Designing a minibinder for a Thermofilum haloacid dehalogenase

The target is haloacid dehalogenase from Thermofilum: MAHVYREVKRRAELLEKLELAIPGYRGYKERELRREADRLIREHLLRLLEPAYRDFKSLMPLVAERAEMIQLYSQVQALFDRVIAKLRTASYGYSGFFDAVKIREAELDKLLEYDWSLVSSVEKLAKLAREAAASEPAKLGEALSSLRGELLAFEDLLRKREEILRGVAGGS

The starting binder is a 72-residue miniprotein: SDEEEIKMYEKLAKKLMKKGSLSQIKILLQMVEYHLNKMDDDDSEEDKKKLKKLIKKLKKYLKENEDDEDDD

Predicted starting complex, target first:
């Protein structure tokens, strides 16, 4: 009983935060709203990622002065490109999830957790990129390393979210 | 802008050819090739030409230096 109460309260809190951050987002419980929720979260993440990528690209002159950083810069660039491409082309193979009559409550809860974690992570990425663009040349390595670490975590969250969305397609 | 990024690629190539590893040159080549691939018909033909020229220069450098580890 205590476990169930905390799960329901946690779900309500996550949904409230997401609805506040993303106008029109209503989660995935109602079948007819699932595609809209997915579209809204992807568009929200892109809206923050694209300026962050622009801020990151502004570091290129510093890399020209510190050529040993080219590998780390290239790795961060590849990560930005990969996550942006995934968000722009998502939805393939998810119709099993979107149209399912019944989805387990645990999977709905995990999806909300991942969506909130993605929103939190993209806000951190945007902040890190802005700070890197304003930082001194001596901090270039630290800035790139921080961006790389957060982008890897963001990509892992996207993969885990995708596994939930695709897992329902195979089961029902 | 494309023009500003091309200037930075050229500056970086010059530095890496003087004092850099072949691995770093290969990374720069990949970056320049990716940039050119993302450009479309609306982008400056002069900028595309500069990128193609830089790619040829980087590939020539790699071909000339791959069989030799640099002199001691």
């Amino acid at each position: 009983m205590a476990h169930v109460y905390r799960e329901v309260k946690r779900r309500a809190e996550l949904l409230e935060k997401l609805e506040l951050a993303i106008p029109g987002y209503r989660g995935y419980k109602e079948r007819e709203l699932r595609r809209e929720a997915d579209r809204l979260i992807r568009e929200h993440l892109l809206r923050l990622l694209e300026p962050a990528y622009r801020d990151f690209k502004s570091l290129m002159p510093l890399v020209a002065e510190r050529a040993e950083m080219i590998q780390l810069y290239s790795q961060v660039q590849a990560l930005f490109d990969r996550v942006i491409a995934k968000l722009r082309t998502a939805s393939y193979g998810y119709s099993g999830f979107f149209d399912a009559v019944k989805i387990r409550e645990a999977e709905l809860d995990k999806l909300l957790e991942y969506d909130w974690s993605l929103v939190s992570s993209v806000e951190k990425l945007a902040k890190l990129a802005r700070e890197a663009a304003a930082s001194e040349p001596a901090k270039l390595g630290e800035a790139l390393s921080s961006l790389r670490g957060e982008l890897l975590a963001f990509e892992d969250l996207l993969r885990k979210r995708e596994e939930i969305l695709r897992g329902v397609a195979g089961g029902s | 802008s494309d023009e500003e990024e091309i200037k930075m690629y050229e500056k970086l190539a010059k530095k890496l050819m003087k004092k850099g590893s072949l691995s770093q040159i290969k990374i720069l080549l990949q970056m320049v090739e990716y940039h050119l691939n993302k450009m479309d018909d609306d982008d400056s033909e002069e900028d595309k030409k500069k990128l193609k020229k830089l790619i040829k220069k980087l590939k020539k450098y790699l071909k000339e230096n791959e069989d030799d580890e640099d002199d001691d």

All structures and binding effects described here are computed, not measured.

What does L12R do to the starting design? It is predicted to diminish binding sharply. Leu12, in the binder's first helix, nestles against the target's Val63, Ala67 and Ile70, while the arginine variant cannot be placed reliably. A charged group probably suits this nonpolar patch poorly.

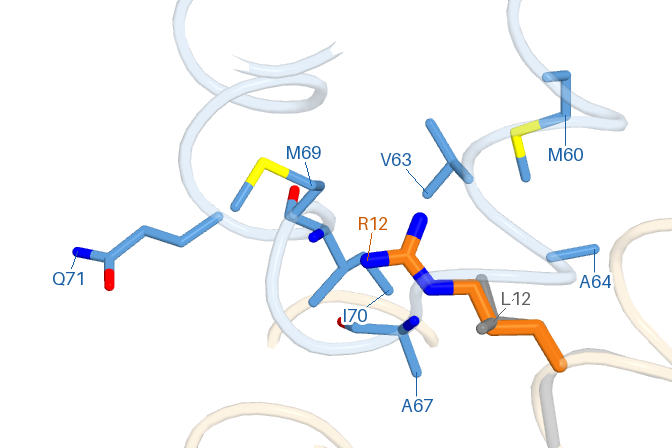
L12R laid onto the earlier pose near Val63, Ala67 and Ile70, with the old side chain gray, the new one orange and target residues blue. Each close-up shows one of several predicted models, with close polar atoms joined by dashes; a bond that most other predictions lack is treated as absent in the text.

How do Y9R and M31P fare together? The pair is computed to be highly unfavorable. The binder's Tyr9 touches the target's Met60, and Met31, in the second helix, spans the target's Met60, Ile70, Tyr73 and Ser74. No dependable pose remains. Proline lacks the backbone hydrogen a helix needs and is a natural suspect, but exchanging a ring for a charge at position 9 could also matter.

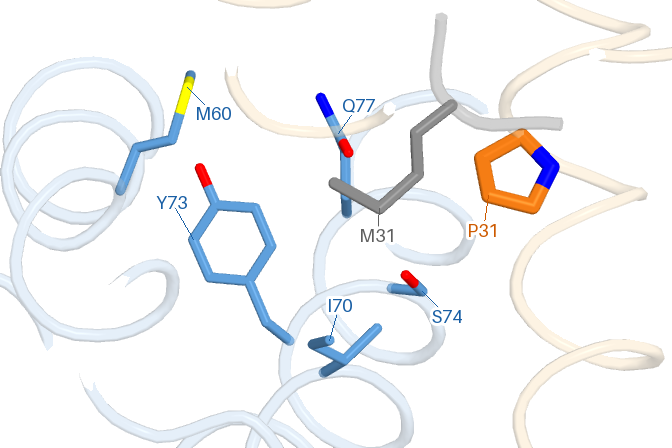
M31P with the target's Met60, Ile70, Tyr73 and Ser74.

What about K11H, Q24W and L28I? Together they are predicted to impair binding severely. The binder's Lys11 lies against the target's Ala64 and forms a salt bridge with Glu65, while its Gln24 and Leu28 both meet the target's Ile70. The variant's position is uncertain, so the lost charge, the bulky tryptophan and the altered branching cannot be weighed separately.

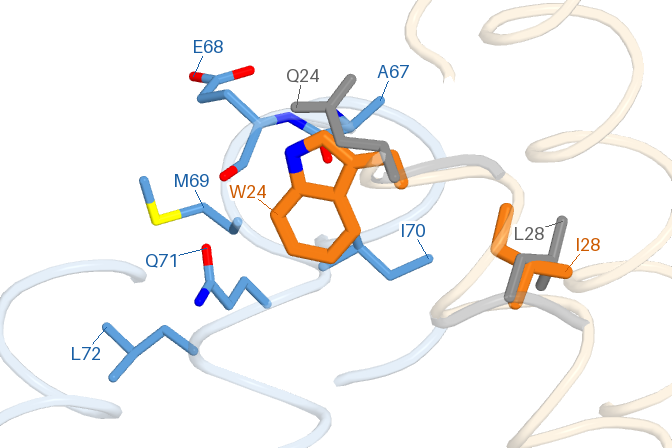
Q24W and L28I laid onto the earlier pose near the target's Ala67, Ile70 and Gln71.

Where do E5D and Q24T lead? Predicted binding is greatly diminished, and the modelled complex becomes unreliable. In the starting design, the binder's Glu5 only grazes the target's Lys57, and its Gln24 rests on the target's Ile70. Both replacements are shorter, and threonine also branches next to the backbone, which helices tend to dislike. This round alone cannot separate them.

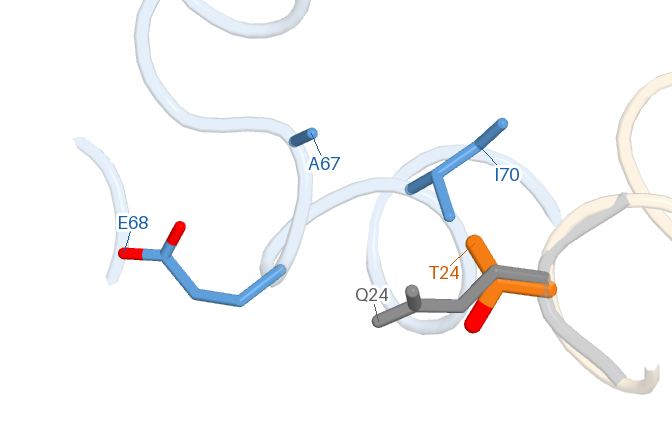
Q24T laid onto the earlier pose beside the target's Ala67, Glu68 and Ile70.

What happens with L16W and Q24R? This combination is computed to be strongly unfavorable. The binder's Leu16 and Gln24 sit against the target's Ala67 and Ile70, respectively. A large ring and a long, charged side chain may crowd this end of the site, though no trustworthy pose is available to show it.

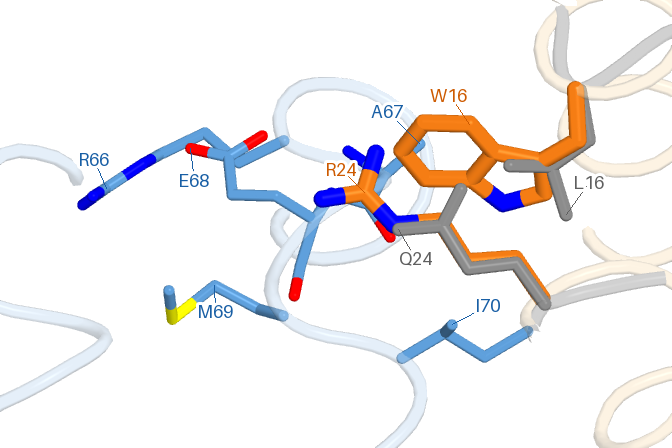
L16W and Q24R laid onto the earlier pose near the target's Arg66, Ala67 and Ile70.

And L16F on its own? It is predicted to impair binding. The binder's leucine contacts the target's Ala67, whereas the phenylalanine variant has no well-defined placement. Both side chains are hydrophobic, so the likely issue is the size or rigidity of the ring, which would also fit the result with tryptophan.

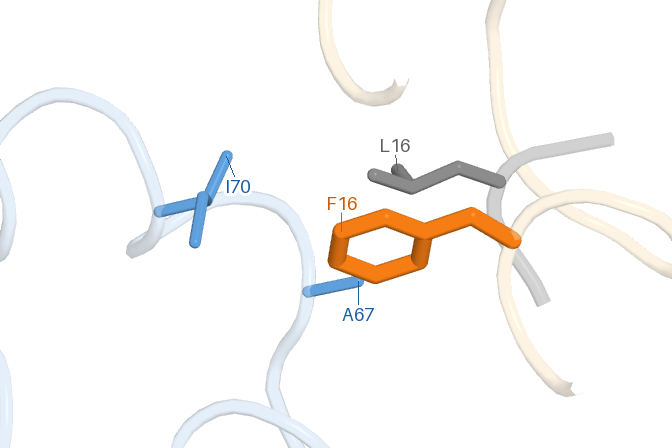
L16F beside the target's Ala67 and Ile70.

What comes of combining K11N, L12M and M31N? The set is predicted to diminish binding substantially, leaving the docking uncertain. It removes the charge that pairs with the target's Glu65, reshapes the side chain facing its Val63 and Ala67, and puts a short polar group where methionine covered its Met60 and Tyr73. Any of these could contribute.

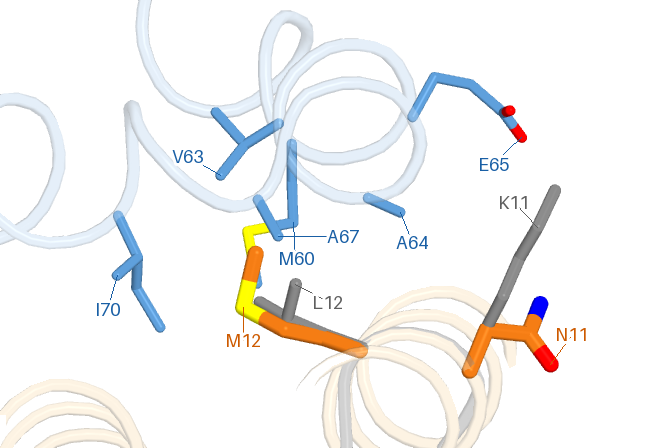
K11N and L12M laid onto the earlier pose near the target's Val63, Ala64, Glu65 and Ile70.

How does L12N compare with the starting design? It is computed to be very unfavorable. The leucine's contacts with the target's Val63, Ala67 and Ile70 give way to an unresolved binding mode. Asparagine is close to leucine in size but polar, so this result and the arginine one suggest that the binder's position 12 needs a nonpolar side chain.

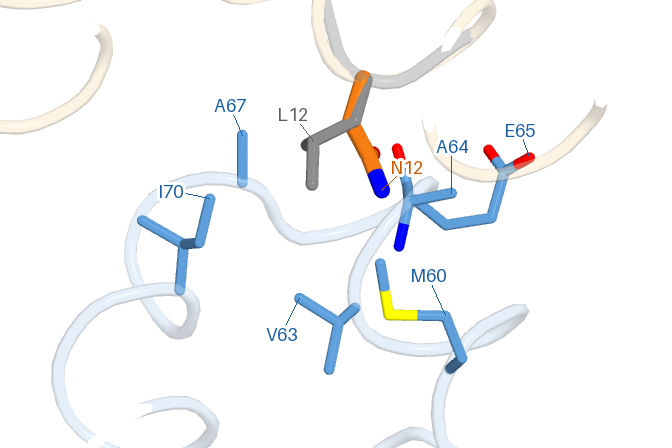
L12N laid onto the earlier pose near the target's Val63, Ala67 and Ile70.

What is the effect of K11Y? It is predicted to improve binding, and the variant becomes the parent sequence. The binder's Tyr11 keeps the contact with the target's Ala64 but gives up lysine's salt bridge to Glu65. Elsewhere, the binder's Lys38 gains a salt bridge with the target's Asp81, while its Leu12 and Leu28 lose their packing with the target's Ile70, and its Leu16 leaves the target's Ala67. The ring may favor a slightly different seating, though this mix of contacts does not clearly explain the gain.

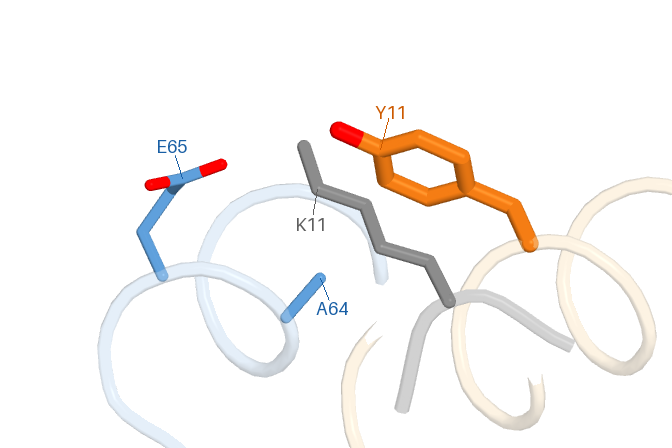
K11Y next to the target's Ala64 and Glu65.

What do E5D and Y34N do to this parent sequence? They are predicted to boost binding greatly, and both are carried forward. The binder's Glu5 by now forms a salt bridge with the target's Lys57, and Asp5 preserves it. The binder's Tyr34 leaned on the target's Asp81, whereas Asn34 makes no lasting contact. Neither position gains a partner, so the contacts leave the improvement unexplained, and neither change can claim it alone. Aspartate is evidently acceptable here, which casts suspicion on Q24T in the earlier pairing.

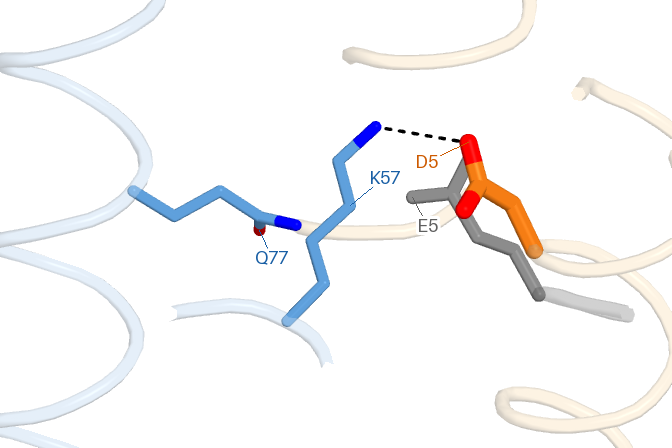
E5D with the target's Lys57 and Gln77.

How does Q24V turn out? Binding is predicted to be heavily impaired. In the parent sequence, the binder's Gln24 touches the target's Ala67 and Ile70 and forms a hydrogen bond to the Ala67 backbone. Valine still touches both but cannot make that bond, the likeliest reason for the drop. The earlier replacements here, although never tested alone, are consistent with a need for glutamine's particular reach and amide group.

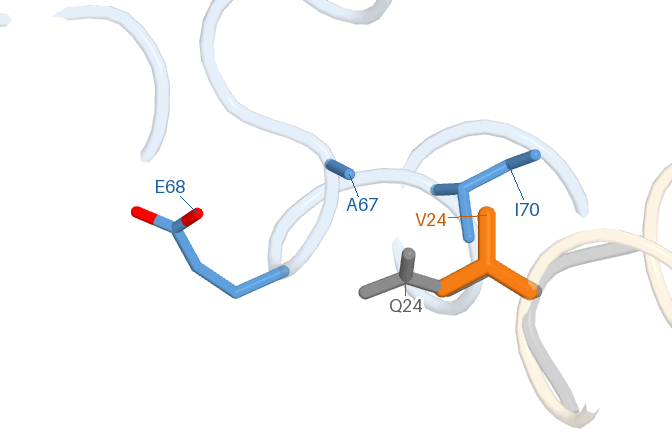
Q24V beside the target's Ala67, Glu68 and Ile70.

What follows from I27L with K52R? Though both are conservative, the pair is computed to be deeply unfavorable. The binder's Leu27 meets the target's Ile70 and Gln71, just as isoleucine did. Position 52, in the binder's third helix, has no persistent target contact as either lysine or arginine. A subtle difference in fit at position 27 is plausible, but the contacts do not account for the result.

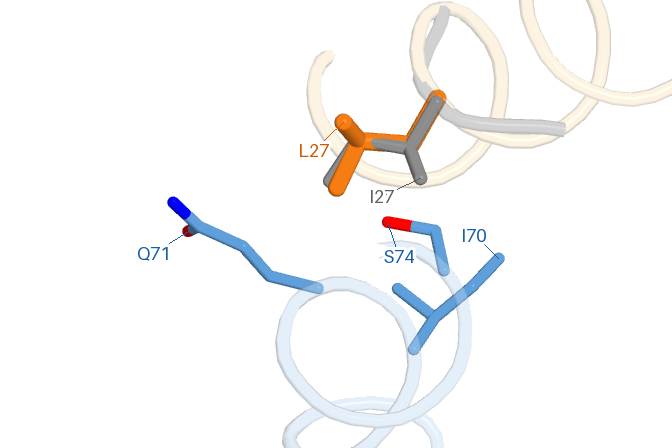
I27L with the target's Ile70, Gln71 and Ser74.

How about D2N, M8L and L28A together? This trio is predicted to improve binding and becomes part of the parent sequence. The binder's Met8 lay against the target's Met60, and Leu8 reaches Lys57 and Pro61 as well. The binder's position 2 stays clear of the target, and its position 28 only brushes the target's Ile70 before and after. Leucine's broader nonpolar contact is an appealing explanation, but it is not isolated from the other changes.

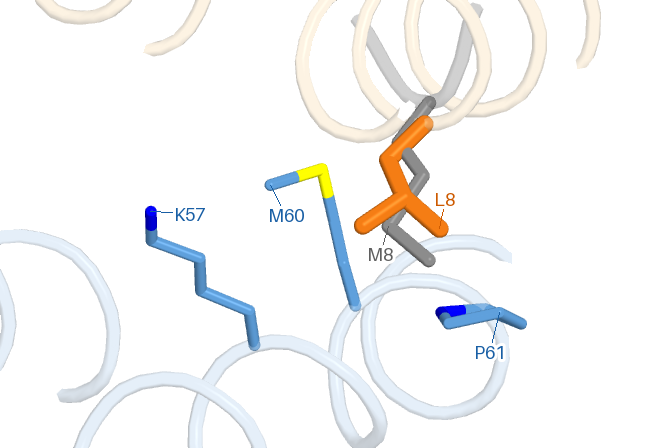
M8L with the target's Lys57, Met60 and Pro61.

What results from D5Q, L12W and I27L? They are predicted to diminish binding drastically, and the binder can no longer be positioned with confidence. Glutamine lacks the charge that pairs the binder's Asp5 with the target's Lys57. Tryptophan may be too large for the spot Leu12 fills among the target's Met60, Ala64 and Ile70, and the side chain facing its Ile70 and Gln71 changes shape too. Their separate effects are unknown.

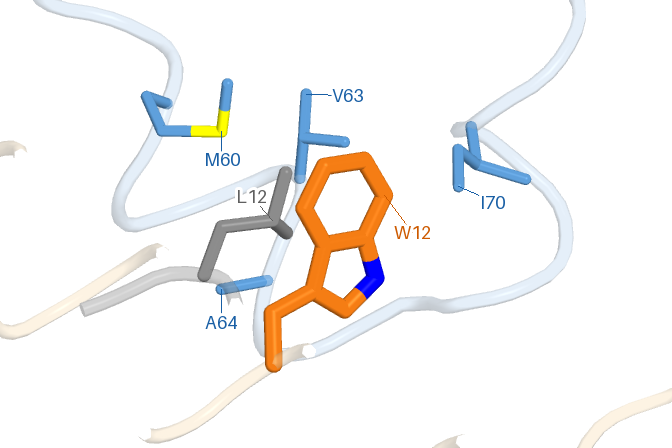
L12W near the target's Met60, Val63, Ala64 and Ile70.

And I27L paired with A28Q? The outcome is computed to be strongly unfavorable. The binder's Ile27 contacts the target's Ile70 and Gln71, but Leu27 retains only Gln71. The binder's Gln28, like the alanine, just skims the target's Ile70. Every variant carrying I27L fares far worse than its parent sequence, suggesting that isoleucine's shape matters, although the change never appears alone.

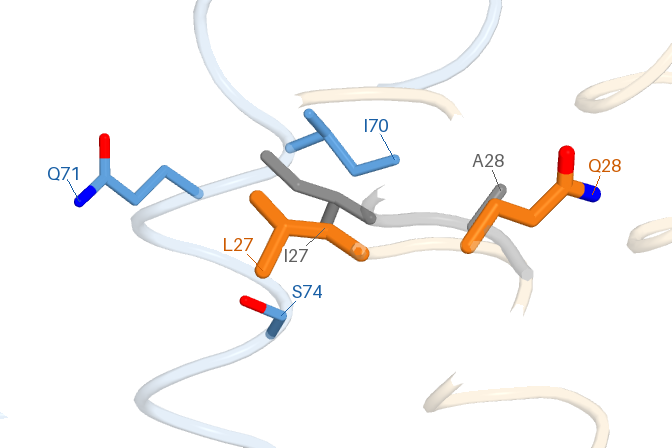
I27L and A28Q near the target's Ile70, Gln71 and Ser74.

The best design overall carries D2N, E5D, M8L, K11Y, L28A and Y34N. It has a confidently modelled interface and is predicted to bind far better than the starting design.

Its sequence is: SNEEDIKLYEYLAKKLMKKGSLSQIKIALQMVENHLNKMDDDDSEEDKKKLKKLIKKLKKYLKENEDDEDDD

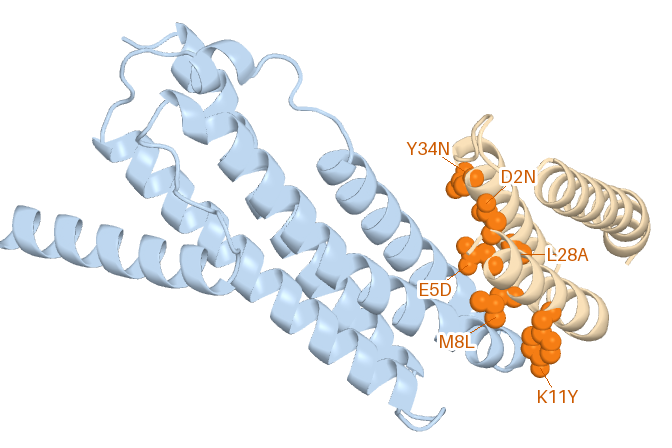
The final complex, with the target pale blue, the binder pale orange and side chains that differ from the start as orange spheres.

For this target, the predictions favor two binder helices covering the largely nonpolar surface around its Met60, Pro61, Ala64 and Ile70. Medium-sized hydrophobic side chains form the center of the binder's face: Leu8, Leu12, Ile27 and Met31. Tyrosines combine nonpolar contact with hydrogen bonding in the final model, where Tyr9 covers the target's Met60 and bonds to its Gln77, and Tyr11 covers its Pro61 and Ala64 and bonds to its Glu65.

Around that center, the predictions favor glutamine at binder position 24 to reach the target's Ala67 backbone, along with complementary charges: Asp5 for the target's Lys57, Lys15 for its Glu65 and Lys38 for its Asp81. Binder positions 28 and 34 need no large side chain. The predictions argue against polar or charged residues at position 12, an aromatic ring at 16 and giving up the glutamine at 24. More tentatively, since these come only in combinations, they discourage leucine at 27, tryptophan at 12 and proline or asparagine at 31.